# Nanobody mutations against a Streptomyces I36 peptidase inhibitor

The binder covers a surface made mostly of loops on a Streptomyces protein of peptidase inhibitor family I36. One stretch offers leucine, valine and aspartate side chains, and another runs through valine, alanine, glycine, tyrosine and proline. The binder is a 112-residue nanobody (VHH), numbered sequentially rather than by an antibody scheme.

Target sequence: MTSIKIRTFAVALATIGATTLTASSAQAAQQGYDCDTGYVCFYSGPNGTGTRCAWLVDDPDWQGGNIQCNAFSVPRSIYNMGVAGYPDHIAYYQETDYVNRKGCTAPGQYGNLAGTYSIRSHKWHRSC

Starting nanobody: EVQLVESGGGLVQAGGSLRLSCVASGITFDNIFMAWYRQPPGNERDWVATIVLTATYYADSVKGRFTVSRDNAKNTLYLQMNSLEPEDTATYYCWDVKRNIWGQGTLVTVSS

Modelled complex:
């Protein structure tokens, strides 16, 4: 077996306020984002800075369960390193249990969030 | 140094069951992000199932019929396939998602 899946996407630049970009993992790393393959990562600062919280799976309550993001409640940036071809889109929600959707990212997307809302849950989907 | 080897494929009649195994070597099986893909003859690889930590995800076409699981003591990932249909005929591959390592594949043929 010699074929390998290429998971790289590229999309437009961030704008003022809530934005997400889709780009190759090399471009995201050059911009300062650090997120392992398969994870979604949220950051307390803009441009992938500050404290990072990272998930491989859904989380119905960021403040509970197996993985807890206690360092911040208002994320300022996101990087979706989901692997293409399975539930690889991330929807994020202001309340627990996937209530009040605030946004969604495709695999490879990274960028700044508005910083005006808290997030308490997220869920992997096949599409936004 | 890391290798994945699939087994358990074969010829089965429609409605039958098979259990595929994927044995990992060269890793500590605390790696918790594994997937099954399949490649039907003459087609591209399609996603089948993913296991991440304790969470499992399935393609719509296999939900309710296939179950992914793992046995960390044996470094083995399983795919239990029930109620097989001819459209399930494919070469099945396991994938270590984080390391981007694929196994060699095991052929499943479902006859009507």
């Amino acid at each position: 077996m010699t074929s390998i899946k290429i998971r790289t996407f590229a999309v437009a630049l961030a704008t003022i306020g809530a934005t997400t970009l889709t780009a190759s993992s090399a471009q995201a790393a050059q911009q300062g984002y650090d997120c392992d393959t398969g994870y979604v990562c949220f950051y307390s600062g803009p441009n992938g800075t500050g404290t990072r919280c990272a998930w491989l799976v859904d989380d119905p309550d960021w403040q509970g369960g197996n993985i807890q993001c206690n360092a911040f409640s208002v994320p300022r940036s996101i990087y979706n390193m989901g692997v293409a071809g399975y539930p690889d889109h991330i929807a994020y929600y202001q309340e627990t249990d996937y209530v009040n959707r605030k946004g969604c990212t495709a695999p490879g997307q990274y960028g700044n969030l508005a910083g005006t809302y808290s997030i308490r849950s997220h869920k992997w989907h096949r599409s936004c | 140094e890391v290798q994945l080897v699939e087994s358990g494929g074969g010829l089965v009649q429609a409605g039958g069951s098979l259990r595929l195994s994927c044995v990992a070597s060269g890793i500590t099986f605390d790696n918790i992000f594994m997937a099954w893909y399949r490649q039907p003859p003459g087609n591209e690889r399609d996603w089948v199932a993913t296991i991440v930590l304790t969470a499992t995800y399935y393609a719509d076409s296999v939900k309710g019929r296939f179950t992914v699981s793992r046995d960390n003591a044996k470094n083995t990932l399983y795919l239990q396939m029930n109620s097989l249909e001819p459209e399930d005929t494919a070469t099945y591959y396991c994938w270590d998602v984080k390391r981007n390592i694929w196994g060699q594949g095991t052929l499943v043929t479902v006859s009507s």

All structures and outcomes here are computed, not measured. Each variant is built on, and compared with, the baseline, meaning the best design so far. Mutations always refer to the binder.

## F33V

Binder F33, in CDR1, rests against target Y86. The F33V variant is predicted to bind worse. It has no reliable docked position, and valine may be too short to reach this target loop.

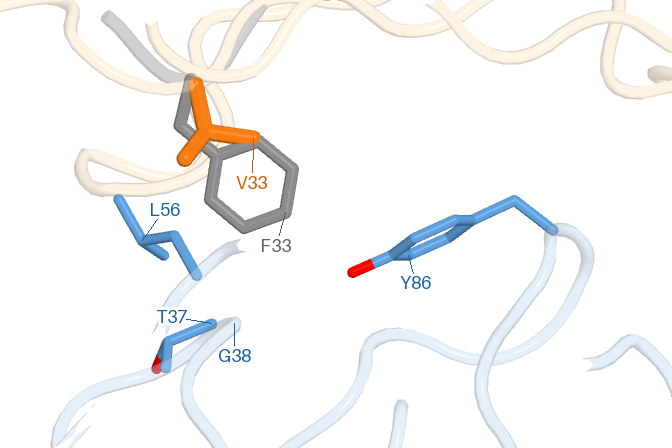
F33V laid onto the baseline pose near target L56 and Y86, with the old side chain gray, the new one orange and target residues blue. Here and below, any dashes link polar atoms that lie close in one sampled model; the discussion ignores those that don't recur across predictions.

## F33W and Y57K

Binder F33 contacts target Y86, while Y57, in CDR2, hydrogen-bonds to the side chain and backbone of target D58 and lies against P87. The pair is expected to reduce binding. The complex becomes uncertain, and the loss cannot be assigned to either mutation.

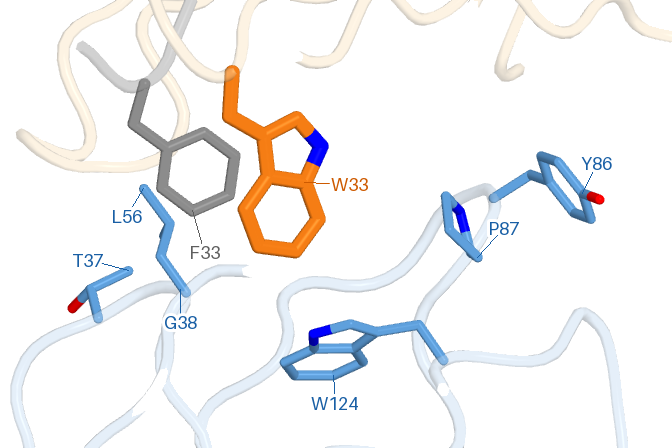
F33W with target L56, Y86, P87 and W124.

## Y57S

Serine replaces the binder tyrosine that meets target D58 and P87. The computed verdict is that this destabilizes binding. No dependable pose emerges. Serine keeps a hydroxyl, but probably cannot span the same distance or cover the proline.

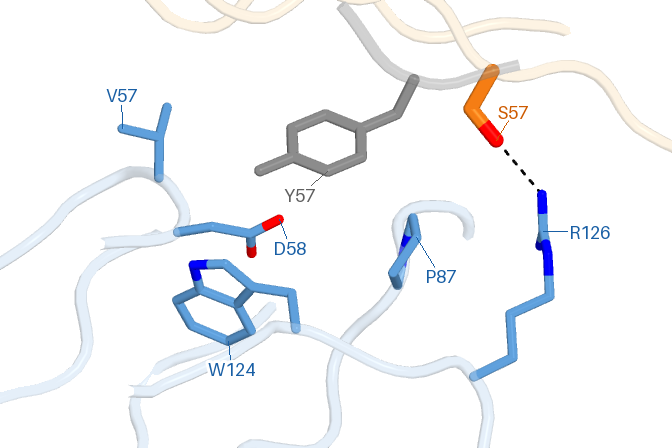
Y57S with target V57, D58 and P87.

## T50L

Binder T50, in CDR2, only grazes target Y86. Scoring T50L suggests poorer binding. The variant cannot be placed with confidence, so light contact need not mean there is room for a larger, nonpolar side chain.

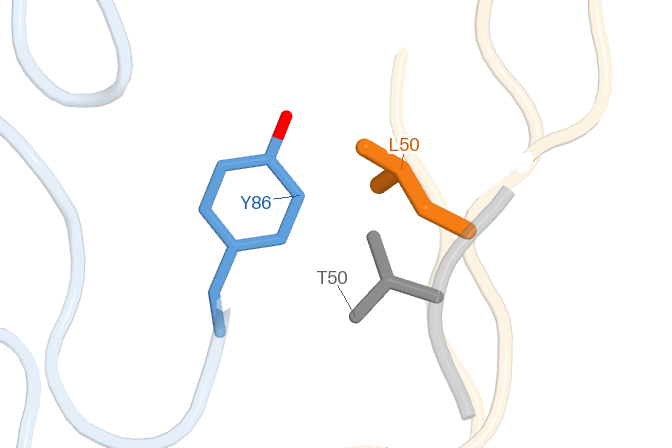
T50L beside target Y86.

## Y57R and K98T

Binder Y57 hydrogen-bonds to target D58, whereas K98, in CDR3, has no consistent partner. This variant is predicted to bind worse. Its docking is unresolved. Losing the tyrosine is the likelier cause, though the two mutations are not separated here.

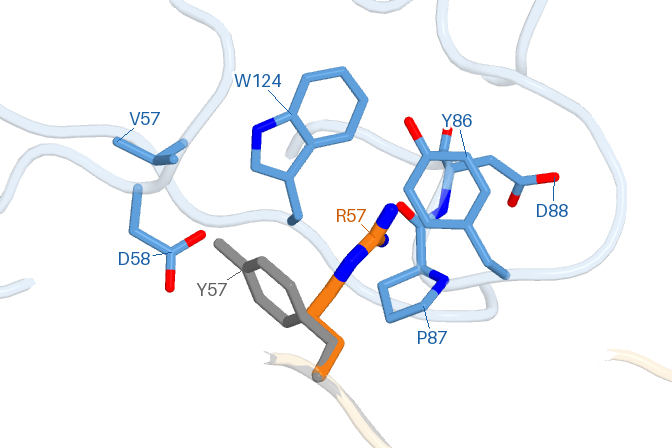
Y57R laid onto the baseline pose near target D58, P87 and W124.

## A55W and V97Y

Binder A55, in CDR2, touches target V57, and V97, in CDR3, touches target V83. Together the mutations improve predicted binding, and both join the baseline. Binder W55 now covers target D58 as well as V57, while Y97 keeps the V83 contact. Larger rings plausibly bury more of these loops, but neither mutation can be credited alone.

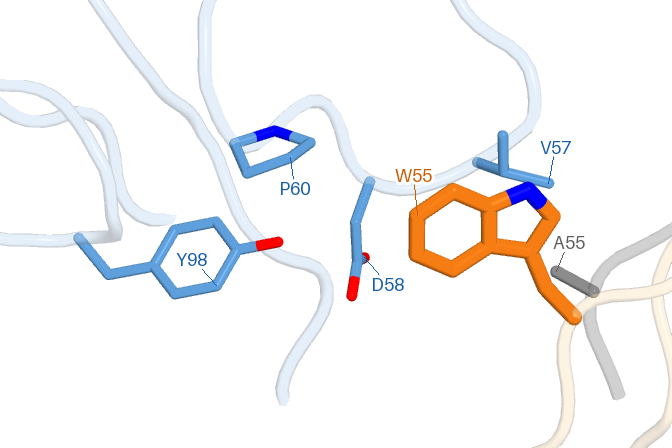
A55W with target V57, D58 and P60.

## Y57V and W95M

Binder Y57 now contacts target W124 as well as D58 and P87, and W95, in CDR3, brushes target V83 and A84. The pair is computed to be strongly destabilizing for binding. No trustworthy pose remains. Valine cannot supply the tyrosine's side-chain hydrogen bonding, and the contribution of W95M is unknown.

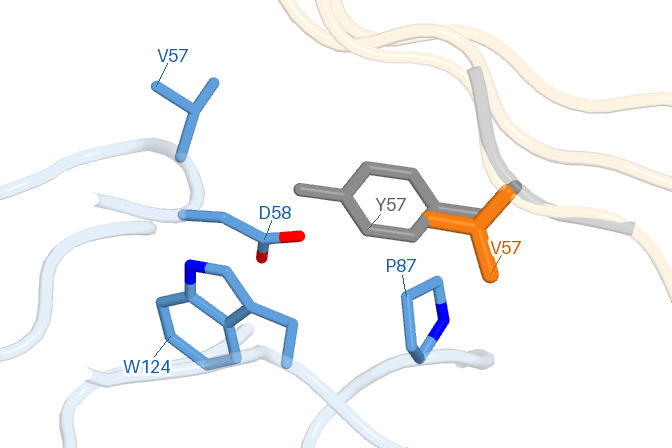
Y57V laid onto the baseline pose near target D58, P87 and W124.

## A59L

Binder A59, in CDR2, makes no lasting contact with the target. Modelling A59L suggests better binding, and the mutation is carried forward. The leucine only skims target R126, but contacts shift elsewhere. Binder Y37 gains target Y86, and binder Y97 moves from target V83 to A84. Binder F33 also leaves V83, and W47 loses a hydrogen bond to the target Y86 backbone. These mixed changes do not clearly explain the gain.

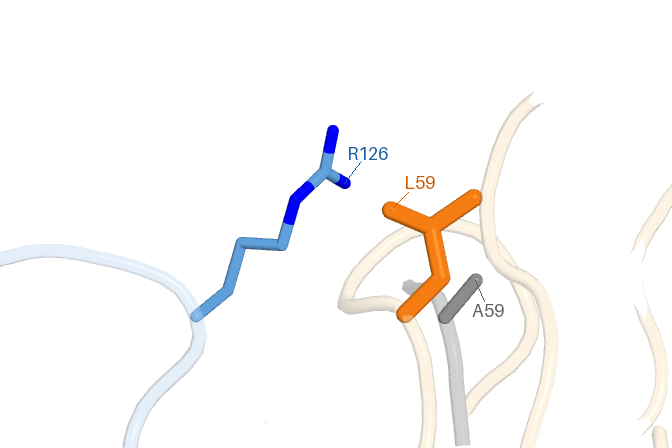
A59L beside target R126.

## F33R

Binder F33 is by now only in marginal contact with target Y86. The F33R variant is predicted to bind better and becomes the baseline. The arginine lies against target A84, and binder W47 regains its hydrogen bond to the Y86 backbone, while binder Y37 loses Y86. No salt bridge appears, so the benefit may come from a long, flexible side chain fitting along the loop.

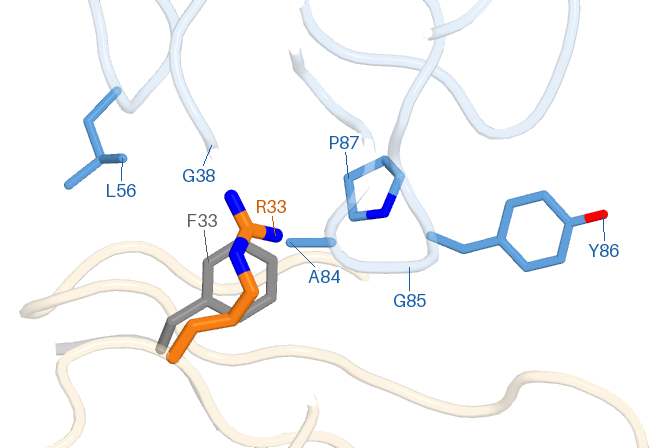
F33R with target A84, G85 and Y86.

## T50F

In this baseline, binder T50 hydrogen-bonds to the backbone of target Y86 and sits against P87. T50F is expected to reduce binding sharply. The model finds no convincing placement. Phenylalanine lacks the hydroxyl and probably crowds the loop.

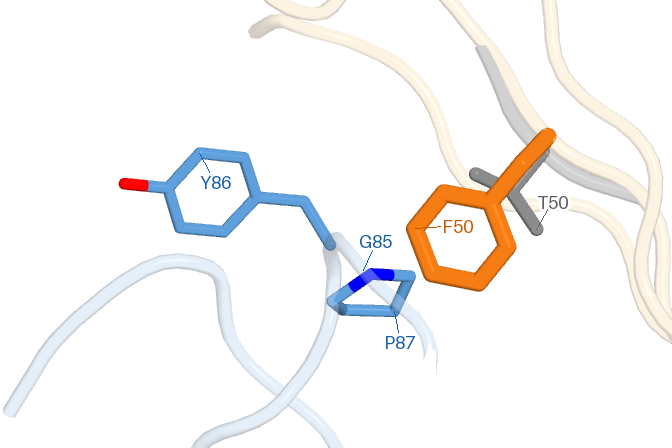
T50F laid onto the baseline pose near target G85, Y86 and P87.

## R33Y

Binder R33 rests on target A84. The predicted verdict on R33Y is a large loss of binding. The tyrosine hydrogen-bonds to the backbone of target G85 but gives up A84. As with phenylalanine, a rigid ring may follow this loop less well than arginine, and the new hydrogen bond does not compensate.

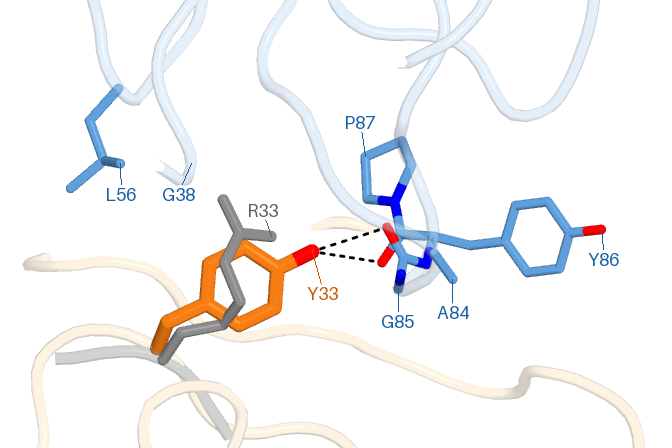
R33Y with target A84, G85 and Y86.

## T50N

Asparagine replaces the binder threonine that meets the target Y86 backbone and P87. Scoring suggests much poorer binding. The pose is uncertain. Polarity alone seems insufficient, perhaps because the amide has a different reach and shape.

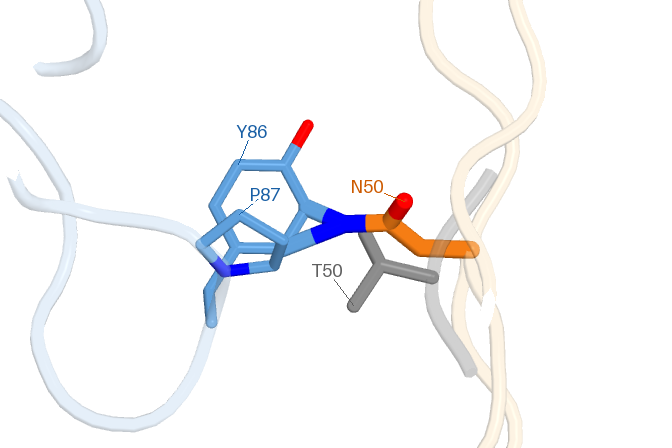
T50N with target Y86 and P87.

## Y57V and Y97M

Binder Y57 engages target D58, P87 and W124. Binder Y97 contacts target T37, V83 and A84 and hydrogen-bonds to the V83 backbone. This variant is predicted to bind far worse. The new valine keeps only target P87, and the methionine touches target V83 and G85, so the hydrogen bonds of both tyrosines are gone. Binder R33 trades target A84 for a hydrogen bond to the P87 backbone, and binder W55 reaches target W124. These additions apparently cannot offset the combined loss.

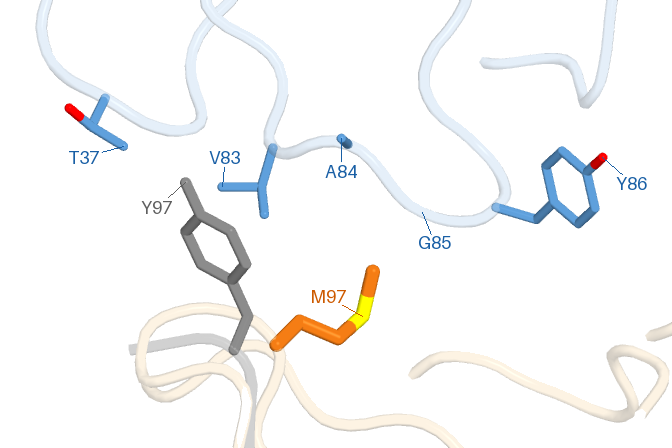
Y97M with target T37, V83, A84 and G85.

## W55R and Y57H

Binder W55 covers target V57 and D58, next to where binder Y57 hydrogen-bonds to D58. The pair greatly reduces computed binding. No reliable complex is obtained. Arginine and histidine might seem good partners for an aspartate, but together they probably sacrifice too much aromatic packing.

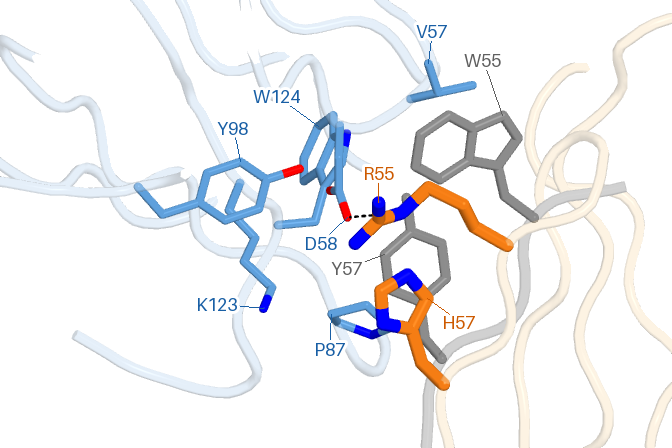
Y57H and W55R with target V57, D58, P87 and W124.

## Y57F

This mutation removes only the hydroxyl from binder Y57, whose contacts are target D58, P87 and W124. The change is modelled as strongly destabilizing for binding. The docking becomes uncertain even though the ring remains, which points to hydrogen bonding with target D58 as a key part of the tyrosine's role.

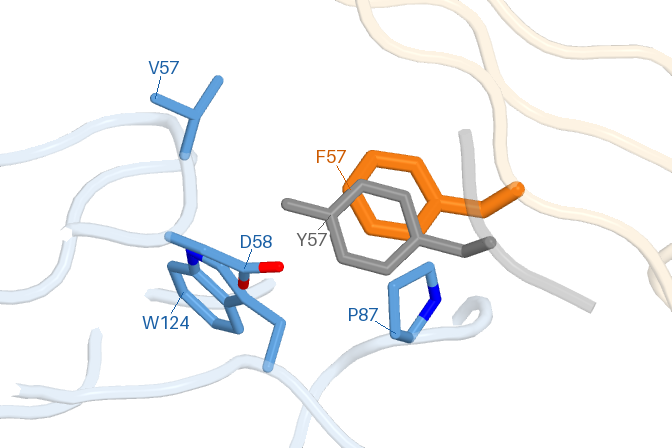
Y57F with target D58, P87 and W124.

## Y57R

Arginine replaces binder Y57 at target D58, P87 and W124, this time as a single mutation. Scoring suggests much poorer binding. The arginine forms a salt bridge with target D58, hydrogen-bonds to the W124 backbone and contacts P87 and K123, whose positive charge lies close to its own. Binder R33 gains hydrogen bonds to the target G85 and P87 backbone, and binder W55 gains one to D58. However, binder R33 and Y97 both leave target A84, and binder L53 leaves target L56. Repulsion and lost packing probably outweigh the new polar contacts.

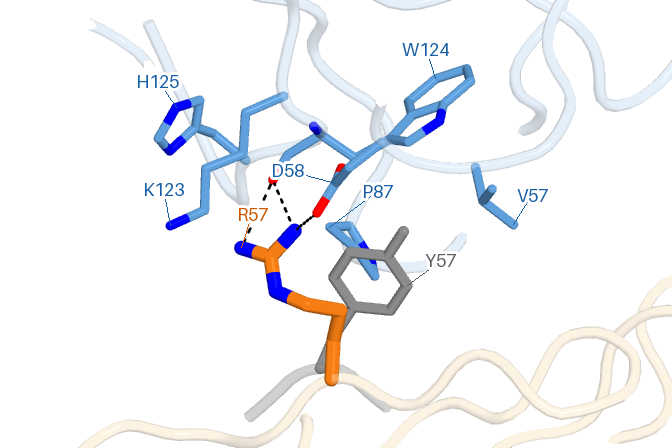
Y57R with target D58, P87, K123 and W124.

## T50V

Valine closely matches the shape of binder T50, which sits at the target Y86 backbone and P87. The T50V variant is predicted to bind far worse. It has no dependable pose. Since a methyl simply replaces the hydroxyl, the lost hydrogen bond is the likely cause.

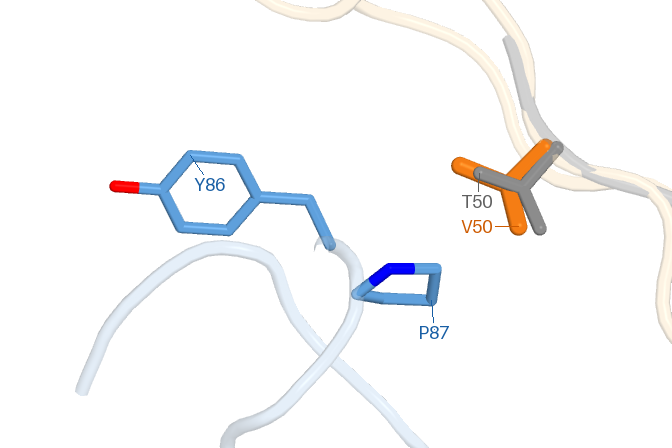
T50V laid onto the baseline pose near target Y86 and P87.

## Y57D and Y97F

Binder Y57 hydrogen-bonds to target D58, and binder Y97 to the backbone of target V83. The pair is expected to reduce binding greatly. The placement is unresolved. Aspartate would bring a like charge toward D58 and phenylalanine lacks the hydroxyl, but their separate costs are unknown.

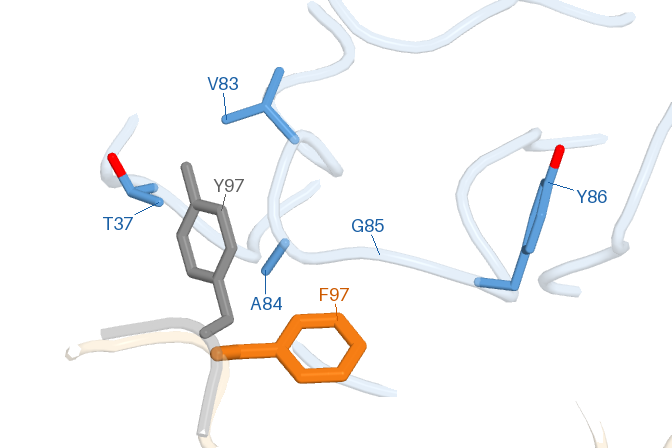
Y97F laid onto the baseline pose near target T37, V83 and A84.

## The best design

The best design carries F33R, A55W, A59L and V97Y. It is predicted to bind far better than the starting nanobody, and its interface is modelled with confidence.

Final nanobody: EVQLVESGGGLVQAGGSLRLSCVASGITFDNIRMAWYRQPPGNERDWVATIVLTWTYYLDSVKGRFTVSRDNAKNTLYLQMNSLEPEDTATYYCWDYKRNIWGQGTLVTVSS

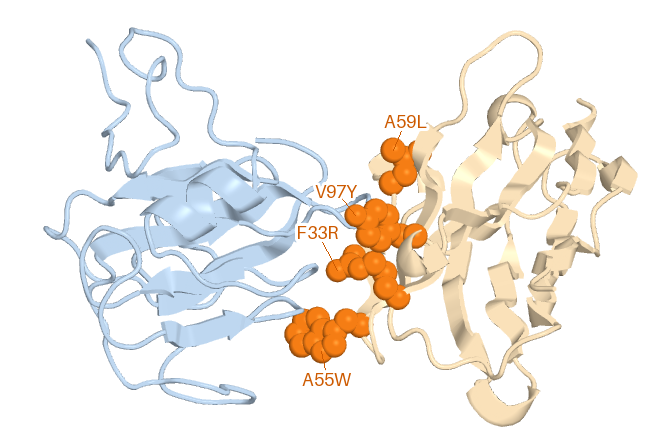
The final complex, with the target pale blue, the binder pale orange and side chains that differ from the start as orange spheres.

## What this target wants from a binder

The predictions favor two hydroxyl-bearing anchors in CDR2. Binder Y57 hydrogen-bonds to target D58 while lying against P87 and W124, and binder T50 fits against P87 while hydrogen-bonding to the Y86 backbone. Every variant that replaces either fares worse, even the conservative Y57F and T50V.

Around these anchors, the predictions favor broad coverage of the loops. Binder W55 over target V57 and D58, and binder Y97 over target T37, V83 and A84, are supported as a pair. At binder position 33, flexible arginine beside target A84 is preferred to phenylalanine or tyrosine. Leucine at binder position 59 helps for unclear reasons.

Binder W47 also meets target Y86, P87 and R126. Binder I32, V52 and L53 cover target L56, and binder W95 covers target A84 and G85. None of these is tested alone.

The predictions argue against adding bulk at binder position 50, removing either anchor's hydroxyl, or trading binder Y57 for a salt bridge to target D58, which brings positive charge close to target K123.